Designing a minibinder around a tryptophan in a nucleotidyl transferase domain

A tryptophan sits on a helix of this target, its broad ring flanked by a mostly charged surface. The target is a polymerase nucleotidyl transferase domain-containing protein from unclassified Thermoplasmatales, and the binder is a helical miniprotein of 70 residues. All the structures and binding effects here are computed predictions, not measurements.

Target sequence: MDIFLENDLKRLRYLKNYEKVAESVKAICLKHDSKARVILFGSVLRGNWTGDSDIDLLVILQAPAAKDRITVDVWRKIEAPVEIHFSSEEMFKNWYMKFLDVYSEI

Starting binder: MSERIREIRRLKREVRSRVSDDDLEEVVKEIREIQAEAERDGGSPDEVSLRELSDEQRDRVIRLLRAALQ

Predicted structure:
Amino acid sequence: MDIFLENDLKRLRYLKNYEKVAESVKAICLKHDSKARVILFGSVLRGNWTGDSDIDLLVILQAPAAKDRITVDVWRKIEAPVEIHFSSEEMFKNWYMKFLDVYSEI
Amino acid sequence: MSERIREIRRLKREVRSRVSDDDLEEVVKEIREIQAEAERDGGSPDEVSLRELSDEQRDRVIRLLRAALQ
């Protein structure tokens, strides 16, 4: 099997199982910030994703200093195509809640 | 998907298996600096994704990832 086709098939499997991917990311986030919240949004939740899509996750942190280590751990441990956006509780309430049409807290 | 994004994804897979956590954290910080340059141009509070970077900025990310593998 072509290595490029194999990687494309892995991406599709992750995109179909985006909820499990999001749960794995949340587990990583909680190790660094026990009050972290993870919000799923974007094309996978709306159902209009393609093979080029990412799993969009908003990570709400109380400890913004954890951001880089969380990014490293996700890079190391999560093979799935995730895109992580970091936010404070204030930014979520005042900006993201106004902007996001459909989202789901993990 | 652009050829540069495909290369970045490939390099990230190689880096994740071959580079120490401390070196990976440094790479993360350097990539975030490139993303921060793009954010200032856009004015959005949201972090600019690698998909939203210019080709020049993506080339800088590619060079960072390749340097990490040496």

That tryptophan is the target's Trp75, and side chains from the binder's three helices gather around it. The binder's second helix lies along the target's Lys67 to Arg76, and the long loop that follows reaches the target's Glu83, His85, Trp95 and Tyr96. Each step mutates the current lead, initially the starting binder, and is judged against it.

We begin with lysine 12 to aspartate, in the binder's first helix. In complex with the target, this variant is predicted to lose a great deal of affinity. Lys12 lies against the target's Trp75 and makes a backbone hydrogen bond to it. Aspartate still hydrogen bonds but no longer covers the ring, suggesting that lysine's long carbon chain matters.

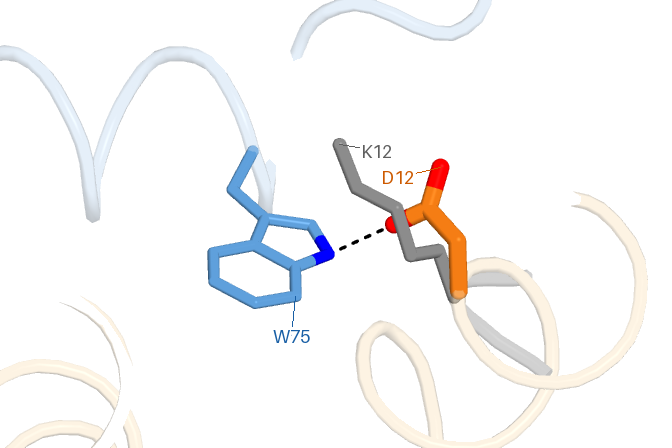
Lysine 12 to aspartate beside the target's Trp75, with the old side chain gray, the new one orange and the target blue. Dashes in these pictures mark polar contacts in a single prediction; the text counts only contacts that most of the models share.

Next is arginine 16 to tyrosine, a turn further along. For binding, this is predicted to be strongly detrimental. Arginine hydrogen bonds to the backbone of the target's Arg76 and rests against its Glu79. Tyrosine gives up both to lean on Trp75 and Arg76, while the binder's Val15 loses touch with Trp75. The rigid ring may crowd its neighbors.

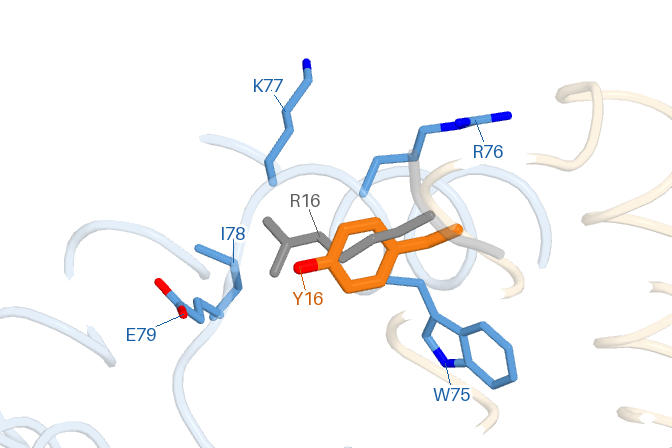
Arginine 16 to tyrosine, with the target's Trp75, Arg76 and Glu79.

Glutamate 47 to arginine, in the long loop, leaves an equally good binder in the prediction. A salt bridge to the target's Lys67 gives way to glancing contact with its Ile84 and His85, so that bridge seems dispensable. The mutation is not kept.

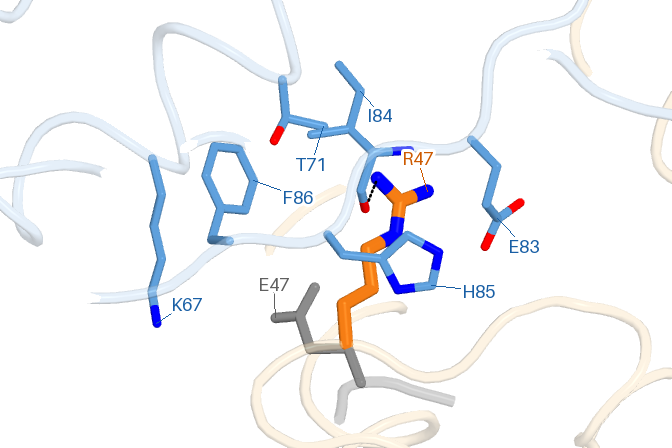
Glutamate 47 to arginine, near the target's Lys67, Ile84 and His85.

Arginine 13 to asparagine comes together with aspartate 21 to glutamate. The variant is computed to be affinity-neutral and is set aside. Position 13 loses only a faint contact with the target's Asn7. The longer Glu21, in the second helix, keeps a salt bridge to the target's Arg76 and reaches Arg69, but also nears the like-charged Asp73, which may offset the gain.

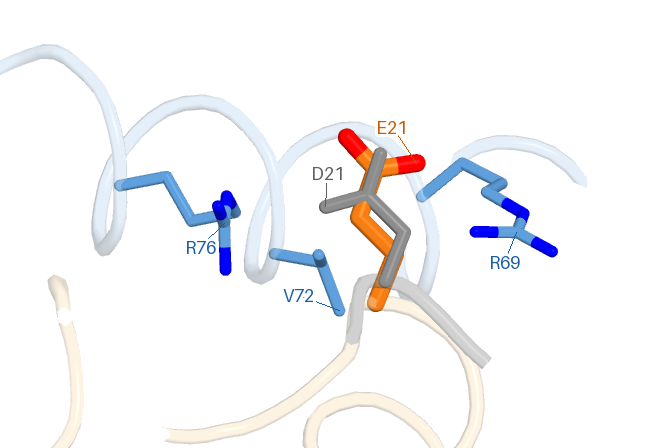
Aspartate 21 to glutamate, with the target's Arg69, Val72 and Arg76.

The next step combines lysine 12 to histidine, arginine 16 to glutamate and leucine 65 to tyrosine. The set is predicted to be detrimental to binding. His12 and the third helix's Tyr65 still touch the target's Trp75, but the binder's Val15, Val27 and Ile31 lose contact with it, and Glu16 no longer meets the target's Glu79. The pocket around the ring appears disturbed, though no single mutation can be blamed.

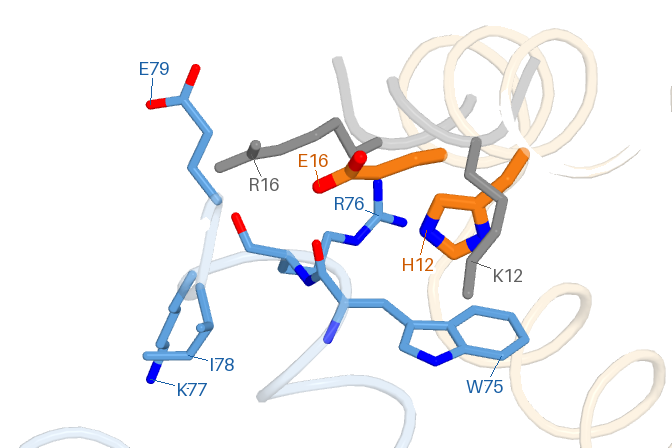
Arginine 16 to glutamate and lysine 12 to histidine, by the target's Trp75, Arg76 and Glu79.

Valine 15 to alanine, in the first helix, yields a predicted stronger binder, which becomes the current lead. Both side chains touch the target's Trp75. The binder's Arg13 now rests against the target's Asn7, while Arg16 loses its bond to the target's Arg76 backbone and Ile31 leaves Trp75. The contacts do not clearly explain the gain, but alanine favors helices and may give the ring more room.

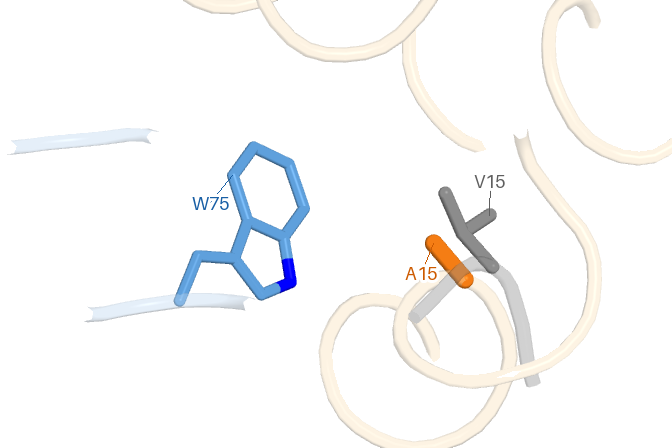
Valine 15 to alanine, next to the target's Trp75.

Valine 48 to proline, in the long loop, is paired with alanine 67 to glutamate, in the third helix. The modelled affinity is essentially unchanged. Neither position has lasting contact with the target before or after, and neither mutation is kept.

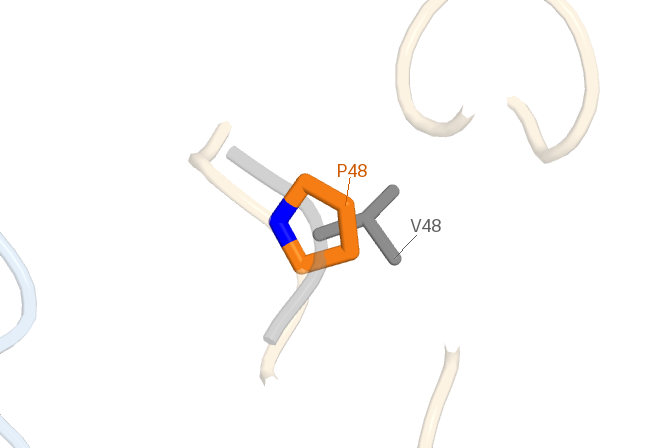
Valine 48 to proline, with no target residue close enough to draw.

Aspartate 46 to glutamate, also in the loop, is predicted to be neutral for binding, so the lead stands. Aspartate touches and hydrogen bonds to the target's Tyr96. Glutamate drops that bond and lies against both Trp95 and Tyr96, apparently an even trade.

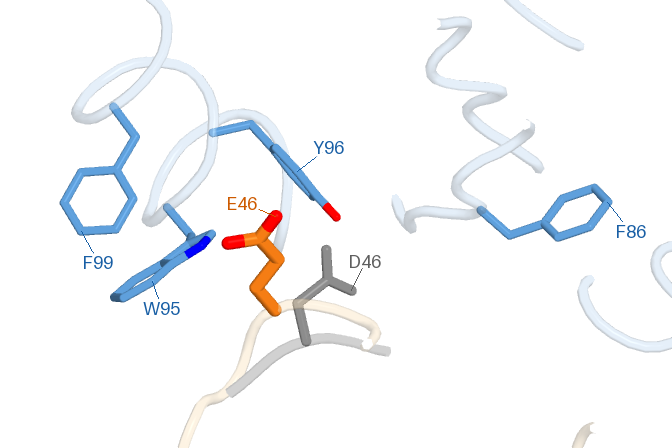
Aspartate 46 to glutamate, with the target's Trp95 and Tyr96.

Lysine 29 to valine and arginine 32 to histidine, both in the second helix, now join aspartate 46 to glutamate. Together they make a stronger binder by prediction, and all three enter the current lead. Val29 touches the target's Asp68, as lysine did. Arg32 had a salt bridge to Asp68 but sat near the target's positive Lys67. Histidine, usually uncharged, avoids that repulsion, nestles against Lys67, Asp68 and Thr71, and hydrogen bonds to the latter two. Glu46 again meets the aromatic pair; since it was neutral alone, the helix mutations are the likelier source of the gain.

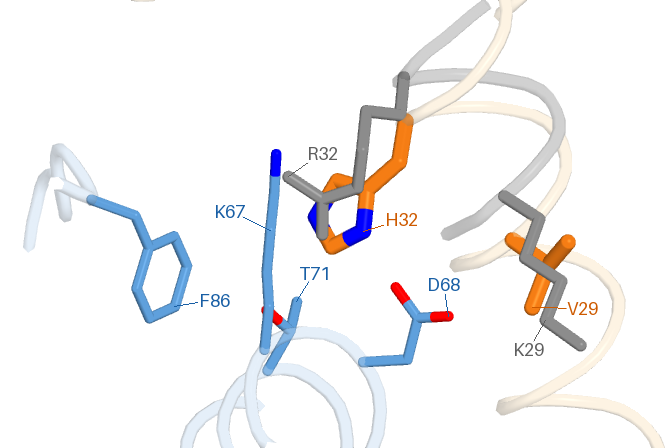
Arginine 32 to histidine and lysine 29 to valine, facing the target's Lys67, Asp68 and Thr71.

Glutamate 46 to proline is computed to be an affinity-neutral change and is not adopted. Contact with the target's Trp95 and Tyr96 dwindles to a brush with Tyr96, so this position seems to contribute little.

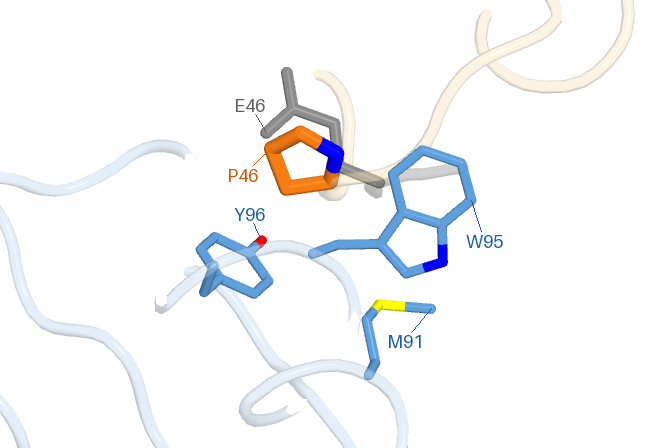
Glutamate 46 to proline, near the target's Met91, Trp95 and Tyr96.

For binding, glutamate 3 to alanine is predicted to be neutral. Neither side chain engages the target from this spot early in the first helix, and Glu3 stays.

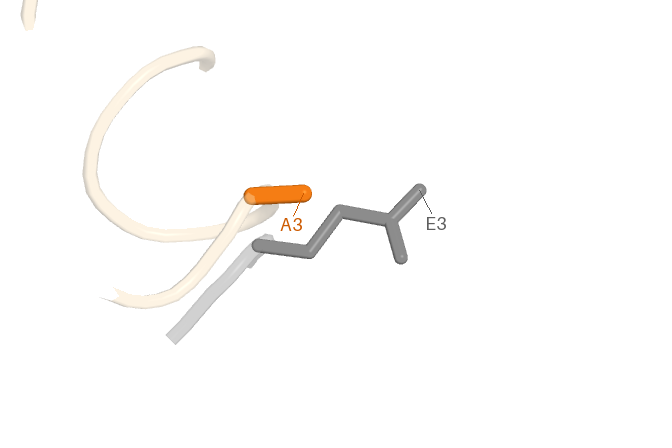
Glutamate 3 to alanine, with no target residue in drawing range.

Arginine 16 to aspartate leaves a much weaker binder in the prediction. In this lead, arginine touches the target's Trp75, Arg76 and Glu79 and hydrogen bonds to the Trp75 backbone. Aspartate loses those contacts, although it keeps a backbone bond to Arg76 and gains a salt bridge there. A negative charge may be unwelcome near the target's Glu79 and backbone oxygens, which would also fit the earlier glutamate variant.

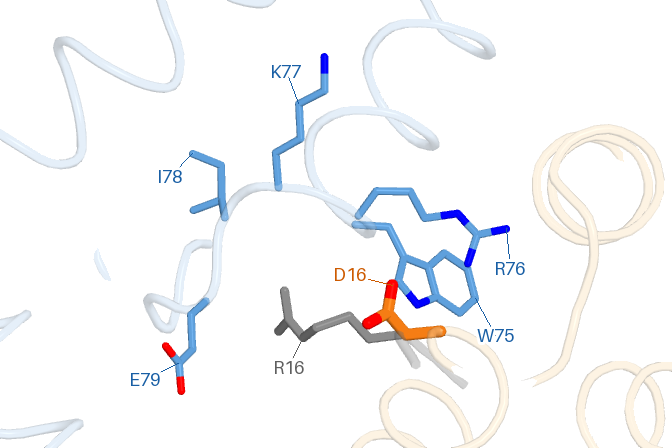
Arginine 16 to aspartate, with the target's Trp75, Arg76 and Glu79.

Lysine 12 to methionine is combined with glutamate 25 to aspartate. The variant is predicted to reduce affinity sharply. Methionine preserves lysine's contacts with the target's Trp75, though not its charge. Asp25 keeps a salt bridge to the target's Arg69 but no longer reaches Val72, and the binder's Val29 parts from the target's Asp68. Either the lost charge or looser packing along the second helix could be responsible.

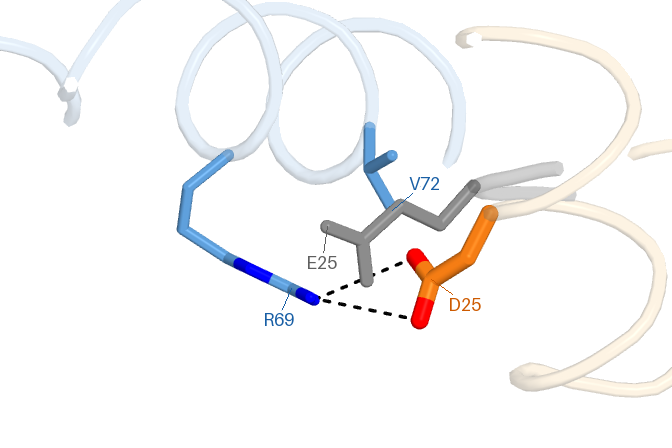
Glutamate 25 to aspartate, beside the target's Arg69 and Val72.

Arginine 9 to isoleucine comes with serine 49 to lysine. The pair is computed to be highly detrimental to binding. From the first helix, Arg9 forms a salt bridge with the target's Asp54 and a hydrogen bond to its Asp52 backbone; isoleucine makes neither. In the loop, Lys49 meets the target's Glu83 and His85 more fully than serine and bonds to its Ile84 backbone. Losing the arginine is the more plausible cause, though it is not tested alone.

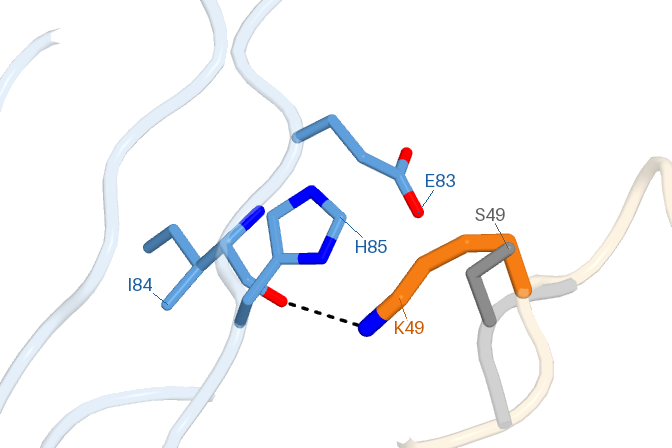
Serine 49 to lysine, with the target's Glu83, Ile84 and His85.

Glutamate 26 to alanine, glutamate 30 to alanine and serine 49 to proline together leave predicted binding about as good as before. The two second-helix positions stay clear of the target. Proline settles against the target's Glu83 and His85, which serine only grazes, but with no net benefit, and the lead is unchanged.

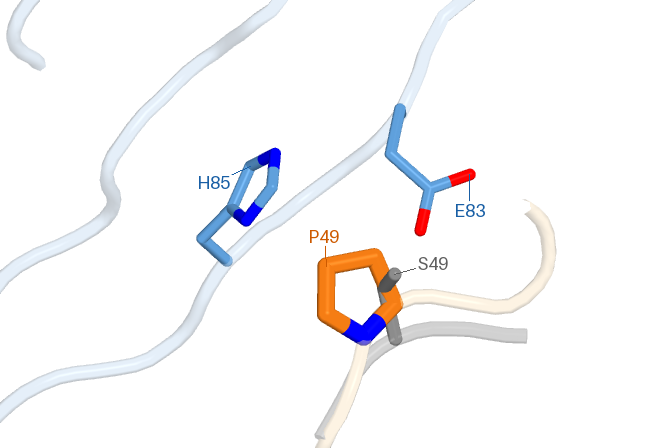
Serine 49 to proline, by the target's Glu83 and His85.

Glutamine 35 to lysine is then paired with serine 49 to proline. This variant is predicted to enhance affinity and becomes the current lead. Gln35, in the second helix, had no lasting target contact, whereas lysine forms a salt bridge with the target's Glu83. Pro49 again rests on Glu83 and His85, and the binder's Ser44 and Pro45 gain contacts with the target's Trp95 and Tyr96, respectively. The added charge is a reasonable explanation, but it may need the proline's help.

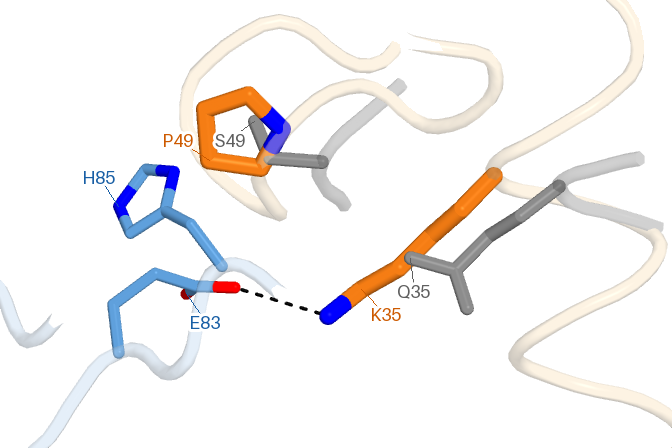
Serine 49 to proline and glutamine 35 to lysine, with the target's Glu83 and His85.

Arginine 16 to alanine with aspartate 21 to asparagine is predicted to be neutral for binding and is not carried forward. Ala16 loses the target's Glu79 but touches Trp75 and keeps the backbone bond to Arg76. Asn21 swaps a salt bridge to Arg76 for a hydrogen bond. Arginine is thus not essential at 16, at least in this pairing, suggesting that the earlier losses owe more to an added ring or negative charge.

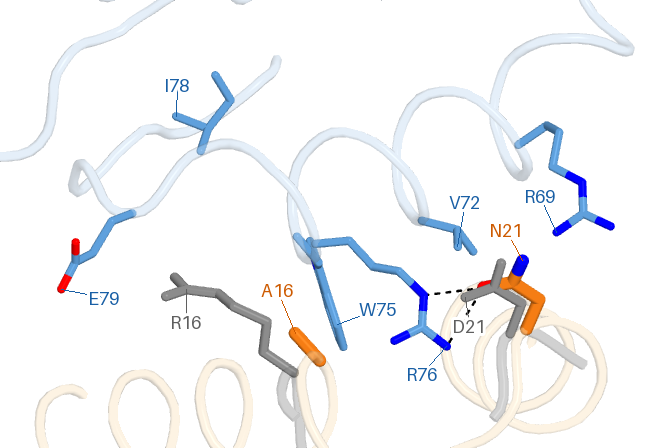
Arginine 16 to alanine and aspartate 21 to asparagine, near the target's Trp75, Arg76 and Glu79.

Glutamate 52 to aspartate, in the binder's long loop, gives a predicted weaker binder and is dropped. Neither residue holds a contact with the target, so there is no direct explanation. The loop may shift, since the binder's Glu46 takes over contacts with the target's Trp95 and Tyr96 from Ser44 and Pro45.

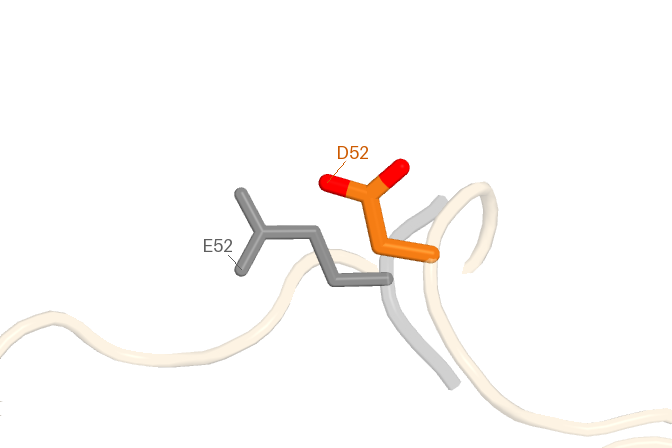
Glutamate 52 to aspartate in the binder, with no target residue near enough to show.

The best design overall carries valine 15 to alanine, lysine 29 to valine, arginine 32 to histidine, glutamine 35 to lysine, aspartate 46 to glutamate and serine 49 to proline. It is predicted to bind far better than the starting binder, and its interface is modelled with confidence.

Final binder: MSERIREIRRLKREARSRVSDDDLEEVVVEIHEIKAEAERDGGSPEEVPLRELSDEQRDRVIRLLRAALQ

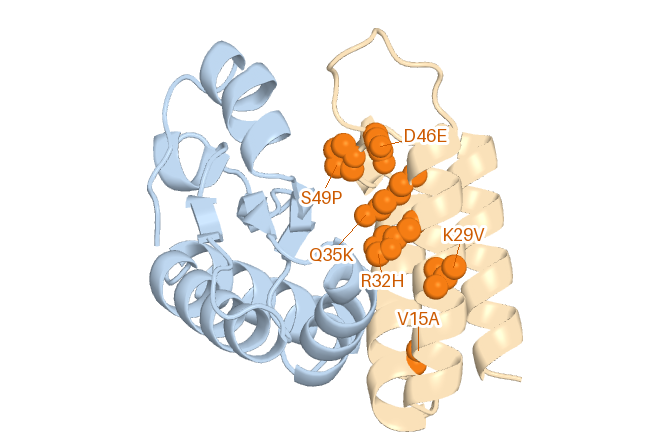
The final complex, with the target pale blue, the binder pale orange and the side chains that differ from the start as orange spheres.

What the predictions favor, above all, is a snug pocket for the target's Trp75. The binder builds it from the long chain of Lys12, a small Ala15 and the aliphatic Leu24, Val27, Val28 and Leu65. Position 16, at the rim, suits arginine and can tolerate alanine.

Around that pocket, the favored design matches the local charges. The binder's Arg9 faces the target's Asp52 and Asp54, and its Lys35 meets the target's Glu83, with Pro49 alongside. His32 offers hydrogen bonds without a full charge where the target's Lys67, Asp68 and Thr71 come together, and Val29 sits beside it. Position 21 needs only a polar partner for the target's Arg76, while 46 and 47 are forgiving.

The predictions argue against aspartate at binder position 12, an acid or a tyrosine at 16, and shortening Glu52. On the weaker evidence of combined mutations, they also favor leaving Arg9, the charge of Lys12 and the reach of Glu25 intact.